Interviewer: Which surface of the target does this antibody Fv cover?

Designer: It covers the N-terminal loop, helix and adjoining strand of a Gp49 family protein from Pasteurella, plus nearby helical residues. All structures and binding effects here are predictions, not experimental findings.

Interviewer: The target sequence is: MKNYLTKEYLESLVVKTEYHRLTQSLTVCVLTLKNGFEVLGQSAVADPNNYNQEIGENIAYEDAFGKIWQLEGYFLKTKISKNQ

The starting design is: VH: EVQLQESGPSLVKPSQTLSLTCSVTGDSVTSGSWSWIRKFPGNKLEYMGYILPDGNTFYHPSLKSRISITRDTSKNQYYLQLNSVTTEDTATYYCASTLLAVWGAGTTVTVSS VL: DIVLTQSPATLSVTPGDSVSLSCRASQSVGIELHWYQQKSHESPRLLIKYISESVSGIPSRFSGSGSGTDFTLSINSVETEDFGMYFCQQNWKNPRTFGGGTKLEIK

A model of the two together, with the target as the first chain:
């Protein structure tokens, strides 16, 4: 096991990507991981007339994916500390 | 050992759709990320897009309205479709594995009337 | 988009020279910076991954360094088979992007 994280590894953990437009302003991304854990990301515009589905989905995805970095970073730190 | 091989036409007329196939051996098309890259005359490389294990795709924004990357798990292949081509799409097209560690041999596509 | 700027565009050297190829990113790419070589009539091949990690089958004369936005591929004692194009590439942010390339050619 590597003592560092890569984007390719984190992308490999995602088994399902979903997008939902919850309101005229709000897009949500749900990433389901291999262990069944779900991670939520979001994007919103102040004016619904500026809504763009493609842009909103990209921002929501990146928001969710950033949380995977944090979760897996914590998990890696825990695993390293147990080997000490 | 993972091996990739591109196939498709070498000549496409402007306004038509370019369709390429990448045949994958030595790994499942659903177990990794699979990419399309092209090299223009003048040695410029463009990362066109990729497909993830869950089927989610990411495309270069300049291609977003014209590009599609799909796969067929029963044939262990993935595909590039590029609509409404112009002469500026003339390039050598490569398929490649995760981290671009393994590349196909490349296929040169000329867009000309 | 993260723009990768490679310099010089062309580097003319004599076999045996040691050289450094520069790649500068328009914003941080973390460790997601990789180097590829493409010789005439060949597919690109991965030389260095994650800034500085060696790749199996690649001669030890190739090394990578850098951090943040400033990265270097070093070739210690260039051999005749090393002439060709060199590209840096980032996976940190979509769209994934390549540098414009450095041509390494015989003086």
């Amino acid at each position: 096991m590597k003592n560092y994280l890569t984007k390719e590894y984190l992308e490999s953990l995602v088994v399902k990507t979903e997008y939902h437009r919850l309101t005229q302003s709000l897009t949500v991304c749900v990433l389901t991981l291999k262990n069944g854990f779900e991670v939520l990301g979001q994007s919103a515009v102040a004016d619904p007339n500026n809504y763009n589905q493609e842009i909103g989905e990209n921002i929501a995805y990146e928001d969710a994916f950033g949380k995977i970095w944090q979760l897996e970073g914590y998990f890696l730190k825990t695993k390293i500390s147990k080997n000490q | 050992e993972v091996q990739l091989q591109e196939s498709g036409p070498s000549l496409v007329k402007p306004s038509q759709t370019l369709s390429l196939t990448c045949s994958v051996t030595g790994d499942s098309v659903t177990s990794g990320s699979w990419s399309w890259i092209r090299k223009f005359p003048g040695n410029k490389l463009e990362y066109m897009g990729y497909i993830l294990p869950d089927g989610n795709t990411f495309y270069h924004p300049s291609l977003k309205s014209r590009i599609s990357i799909t796969r067929d798990t029963s044939k262990n292949q993935y595909y590039l479709q590029l609509n409404s081509v112009t002469t500026e799409d003339t390039a050598t097209y490569y398929c490649a594995s995760t981290l671009l560690a393994v590349w196909g041999a490349g296929t040169t596509v000329t867009v000309s009337s | 988009d993260i723009v990768l700027t490679q310099s010089p565009a062309t580097l003319s050297v004599t076999p045996g020279d040691s050289v450094s190829l520069s790649c500068r990113a328009s914003q941080s790419v973390g460790i997601e910076l990789h180097w590829y070589q493409q010789k005439s009539h060949e597919s690109p091949r991965l030389l260095i991954k994650y800034i500085s990690e060696s790749v199996s089958g690649i001669p030890s004369r190739f090394s990578g360094s850098g951090s943040g936005t400033d990265f270097t591929l070093s070739i210690n004692s260039v051999e005749t088979e090393d002439f060709g194009m060199y590209f840096c590439q980032q996976n940190w942010k979509n769209p994934r992007t390549f540098g414009g390339g450095t041509k390494l050619e015989i003086k």

Numbering is sequential along each chain, with H: for heavy, L: for light and no prefix for the target. L:H34 has no steady target contact. After L:H34L, how well does the Fv bind?

Designer: Probably far less well, with no reliable docking. Contacts don't explain it; perhaps the site needs a polar side chain.

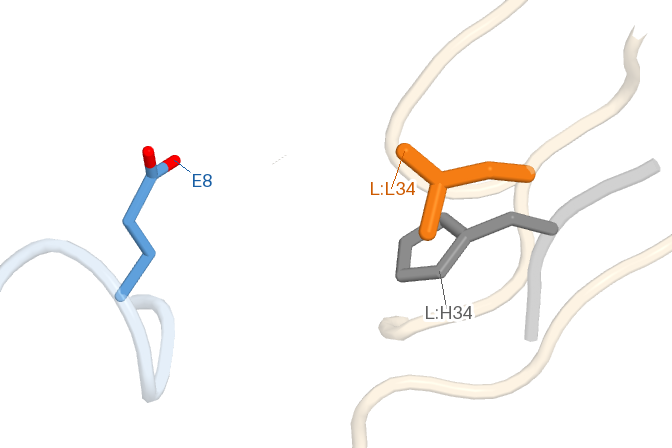
L:H34L is shown near target E8, with the old side chain gray, the new one orange and the target blue. Throughout, dashed lines are the polar contacts of just the one model drawn; the text counts only contacts that most of the models share.

Interviewer: In CDR-H2, H:L52 touches E11, while H:D54 touches V15 and K16 and hydrogen-bonds to T17. Should H:L52I/H:D54A keep, gain or lose binding?

Designer: It likely keeps it, and the starting design stays. Isoleucine still meets E11, and alanine rests against V14 and V15. H:N56 gains a hydrogen bond to T17, perhaps offsetting those lost.

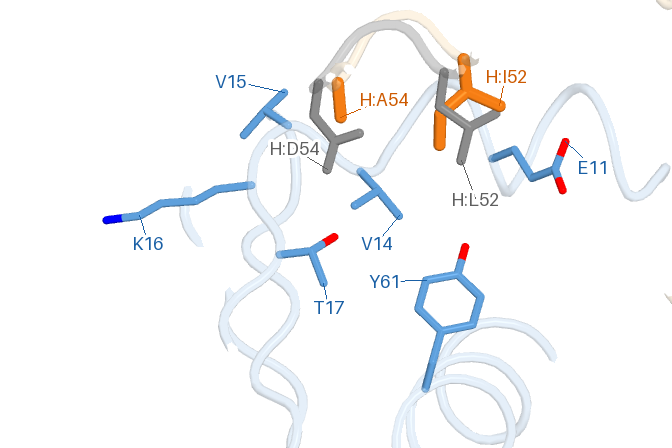
H:L52I/H:D54A is shown with target E11, V14, V15, K16, T17 and Y61.

Interviewer: H:L99 lies against E8, and L:N91 hydrogen-bonds to K7 and E8. Can the CDR3 mutant H:L99Y/L:N91S out-bind the start?

Designer: Yes, it is predicted to, and it becomes the best design so far. Tyrosine hydrogen-bonds to E11 and the E8 backbone, while serine only grazes K7. A ring with a hydroxyl may suit this acidic helix better than leucine, though neither mutation is tested alone.

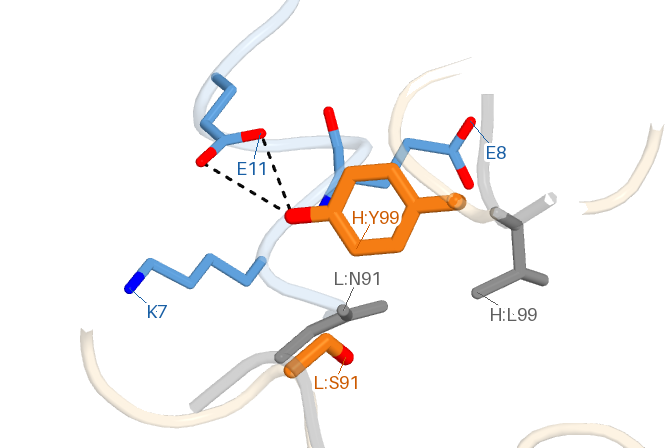
H:L99Y/L:N91S is shown with target K7, E8 and E11.

Interviewer: H:F58 touches Y61 and L:I31 touches Y4; L:E32 hydrogen-bonds to the K7 backbone, and L:Y50 to E8. How does H:F58R/L:I31L/L:E32V/L:Y50E bind?

Designer: Probably less well. The pose shifts, arginine hardly reaches Y61, and valine loses the K7 bond. L:E50 forms a salt bridge with K2 but sits near E8, so repulsion may add to the losses.

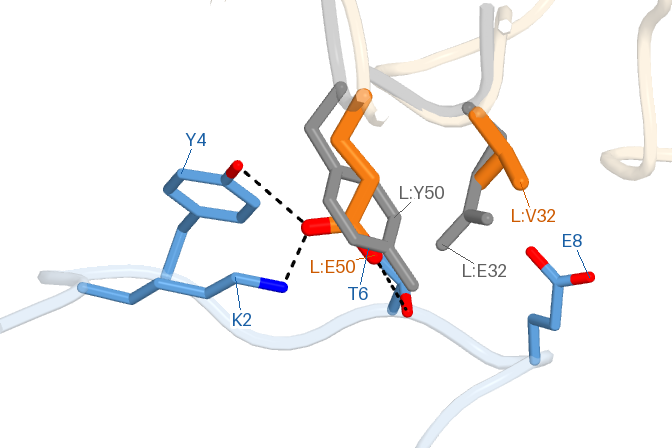
L:E32V/L:Y50E is shown with target K2, Y4, T6 and E8, the old binder overlaid on the new pose.

Interviewer: H:N56 touches T17 and hydrogen-bonds to Y19, and L:I31 meets Y4. Is H:N56D/L:I31L expected to keep, gain or lose binding?

Designer: It likely loses a great deal, and no dependable complex emerges. Aspartate adds charge and removes a hydrogen-bond donor, which may matter, but leucine could share the blame.

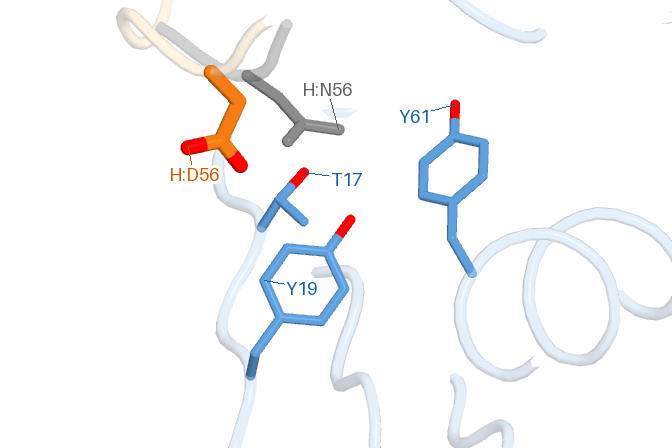
H:N56D is overlaid on the earlier pose with target T17, Y19 and Y61.

Interviewer: H:L52 now only brushes E11 and Y61, while H:D54 still holds V15, K16 and T17. Can H:L52I/H:D54A beat the best design so far on this background?

Designer: No, it is predicted to fall short. Isoleucine again meets E11, and alanine V14 and V15. These contacts don't explain why a previously neutral pair now costs binding.

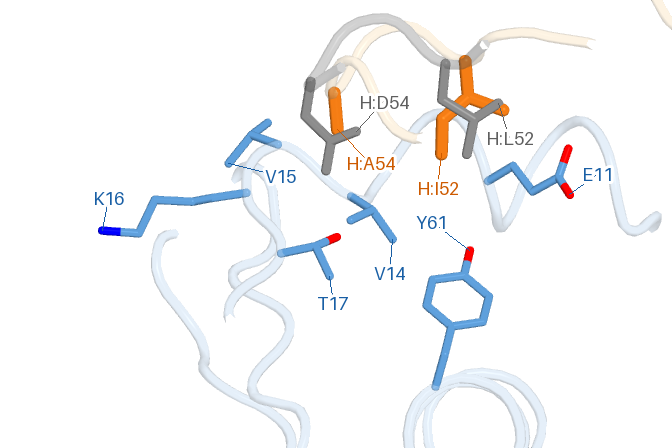
H:L52I/H:D54A is shown with target E11, V14, V15, K16, T17 and Y61.

Interviewer: H:L52F/H:D54K/H:F58W/L:R96P changes those same two residues, the ring against Y61 and the arginine salt-bridged to E11. How well does it bind?

Designer: Probably far less well, without a settled pose. Larger side chains may crowd the strand, and proline cannot balance E11's charge.

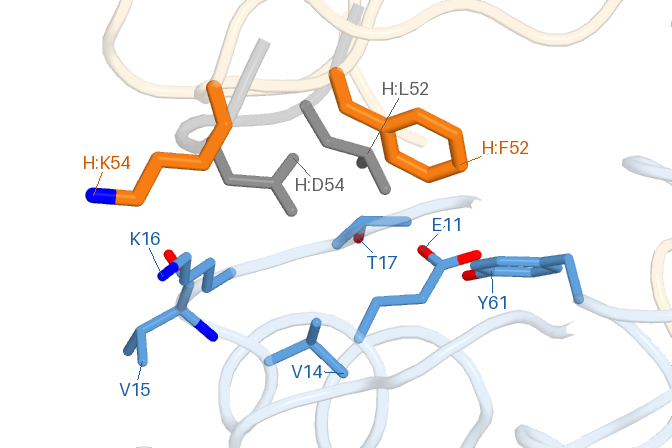
H:L52F/H:D54K is shown with target E11, V14, V15, K16, T17 and Y61.

Interviewer: H:D54 bonds to T17, H:Y99 to E8 and E11, and L:W92 lies against W69; H:A101 has no steady contact. Does H:D54S/H:Y99G/H:A101P/L:W92F keep, gain or lose binding?

Designer: It likely loses binding. In a shifted pose, phenylalanine preserves tryptophan's contacts, but serine and proline make no lasting ones, and glycine scarcely reaches E8. The lost heavy-chain hydrogen bonds are a plausible cause.

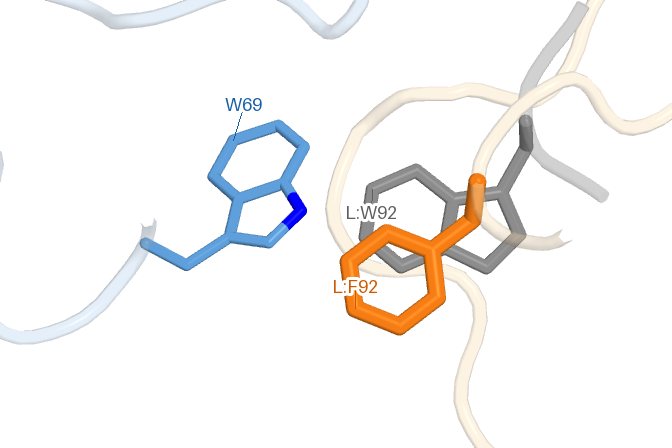
L:W92F is shown with target W69.

Interviewer: H:F58 meets Y61, L:Y50 contacts T6 and E8, and L:S91 and L:N94 graze K7. Can H:F58Y/L:Y50V/L:S91E/L:N94E out-bind the best design so far?

Designer: No, the prediction puts it far behind, with no convincing placement. Two added glutamates may be repelled by the acidic helix, though the four effects can't be separated.

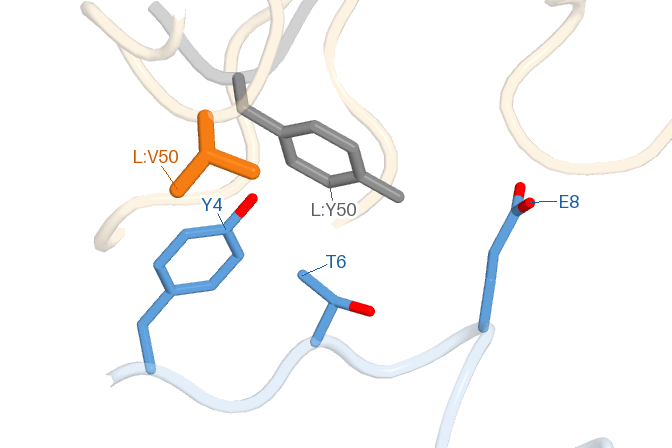
L:Y50V is shown with target Y4, T6 and E8.

Interviewer: H:L52I/H:D54A/H:L100K/L:Y50D repeats the CDR-H2 pair, changes a leucine without steady contact, and replaces the tyrosine at T6 and E8. How well does it bind?

Designer: Probably better, and all four mutations carry forward. L:D50 forms a salt bridge with K2 and hydrogen-bonds to Y4. H:I52 reaches V14, and H:A54 makes a backbone-to-backbone hydrogen bond with it, perhaps because a small side chain lets the loop approach. H:K100 has no steady contact. The pair alone does worse, so the gain seems to need one or both of the other mutations.

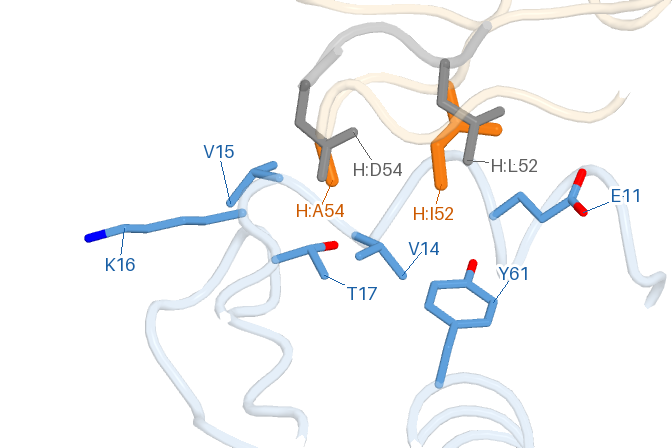
H:L52I/H:D54A is shown with target E11, V14, V15, K16, T17 and Y61.

Interviewer: H:Y50 hydrogen-bonds to E11, H:I52 and H:A54 flank V14, and H:Y99 now rests against E8 and Y9. Should H:Y50K/H:I52T/H:A54I/H:Y99F keep, gain or lose binding?

Designer: It likely loses heavily, leaving the docking uncertain. A branched isoleucine in place of alanine may obstruct the backbone pairing, and removing the H:Y50 ring may loosen packing at E11.

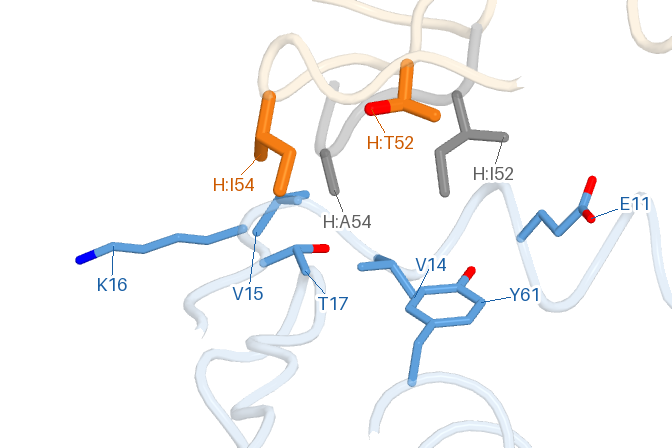
H:I52T/H:A54I is shown with target E11, V14, V15, K16, T17 and Y61.

Interviewer: L:H34 now just brushes E8. Can L:H34N out-bind the best design so far?

Designer: Yes, it is expected to, and it is kept. Asparagine has no steady target contact itself, but L:S91 gains a hydrogen bond to E8, and L:E32 to the E8 backbone. Given leucine's result, a small polar residue here may help its neighbors settle around E8.

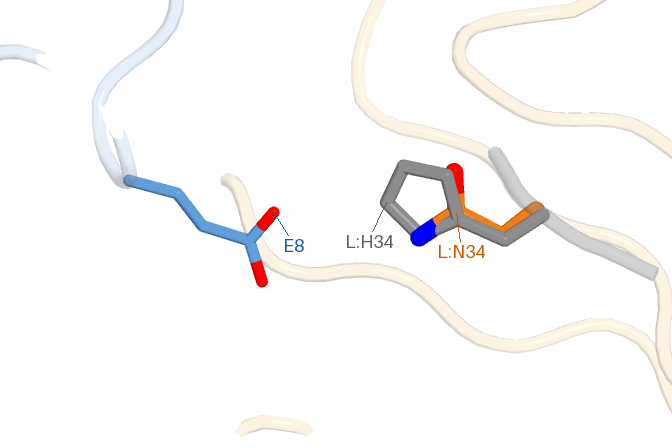
L:H34N is shown with target E8.

Interviewer: L:E53 lies against Y4. After L:E53I, how well does the mutant bind?

Designer: Probably less well. Isoleucine still touches Y4, but the bond from L:S91 to E8 disappears, suggesting an indirect cost.

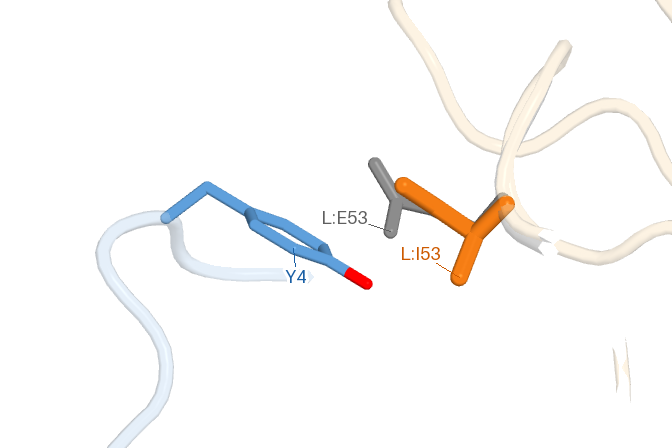
L:E53I is shown with target Y4.

Interviewer: H:Y50 hydrogen-bonds to E11, H:N56 to T17 and Y19, and H:T98 to E8, while H:F58 touches Y61. Will H:Y50E/H:N56D/H:F58Y/H:T98A keep, gain or lose binding?

Designer: A large loss is likely, with no trustworthy pose. It removes hydrogen-bond donors and puts an acid near E11, and either could be responsible.

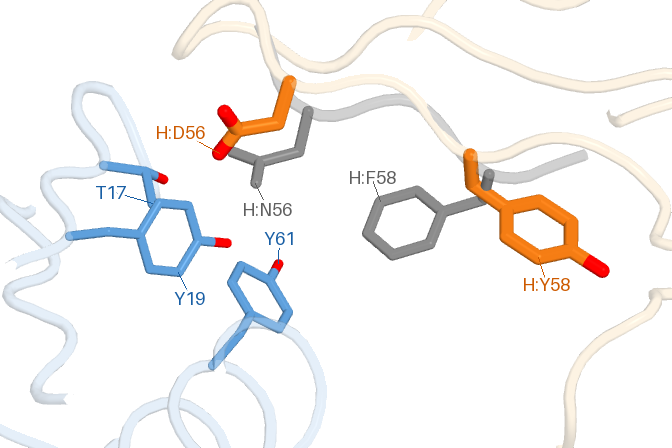
H:N56D/H:F58Y is overlaid on the earlier pose with target T17, Y19 and Y61.

Interviewer: L:D50 holds K2 and Y4, and L:S91 hydrogen-bonds to E8. Can L:D50Q/L:S91A beat the best design so far?

Designer: No, it is predicted to fall far short and cannot be placed reliably. Glutamine lacks the charge for K2 and alanine the hydroxyl for E8, so both may contribute.

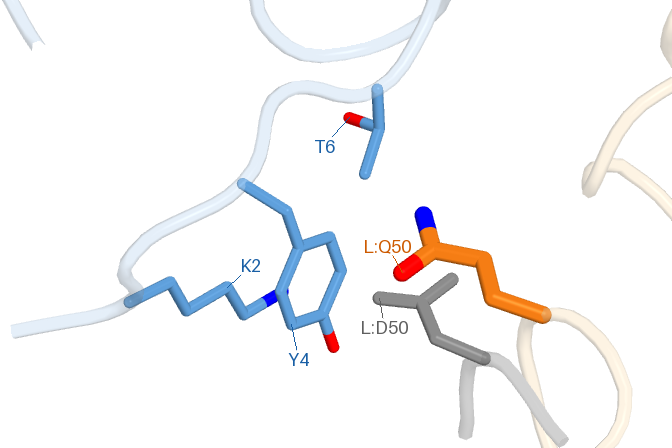
L:D50Q is shown with target K2, Y4 and T6.

Interviewer: Which design is best overall?

Designer: It is H:L52I/H:D54A/H:L99Y/H:L100K/L:H34N/L:Y50D/L:N91S, predicted to bind far better than the start, with a confidently modelled interface. Its sequence is: VH: EVQLQESGPSLVKPSQTLSLTCSVTGDSVTSGSWSWIRKFPGNKLEYMGYIIPAGNTFYHPSLKSRISITRDTSKNQYYLQLNSVTTEDTATYYCASTYKAVWGAGTTVTVSS VL: DIVLTQSPATLSVTPGDSVSLSCRASQSVGIELNWYQQKSHESPRLLIKDISESVSGIPSRFSGSGSGTDFTLSINSVETEDFGMYFCQQSWKNPRTFGGGTKLEIK

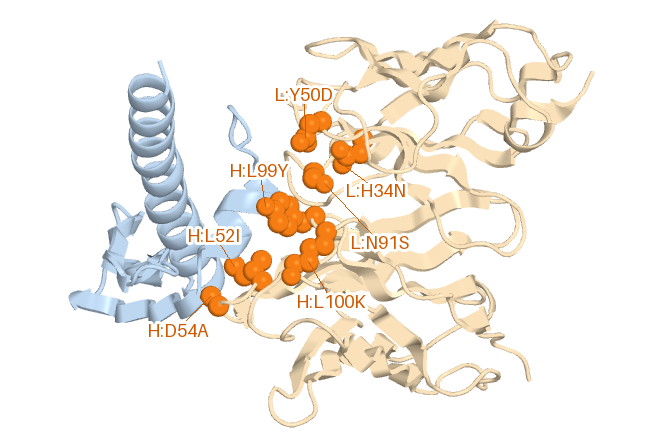
The whole final complex is shown with the target pale blue, the binder pale orange and side chains that differ from the start as orange spheres.

Interviewer: What does this target want from a binder?

Designer: The predictions favor surrounding E8 and E11 with hydroxyls from H:Y50, H:T98 and L:S91, positive charges from L:K49 and L:R96, and the ring of H:Y99. Small, polar L:N34 seems to support them, while acidic L:D50 suits K2 and Y4. Along the strand, they favor the amide of H:N56, with hydrophobic H:I52 and small H:A54, a pair that helps only alongside other mutations. Aromatic H:F58 and L:W92 cover Y61 and W69.

They disfavor L:H34L and L:E53I. Less certainly, because those changes come in groups, they argue against extra acids near E8 and E11, aspartate replacing H:N56, and bulk replacing H:A54.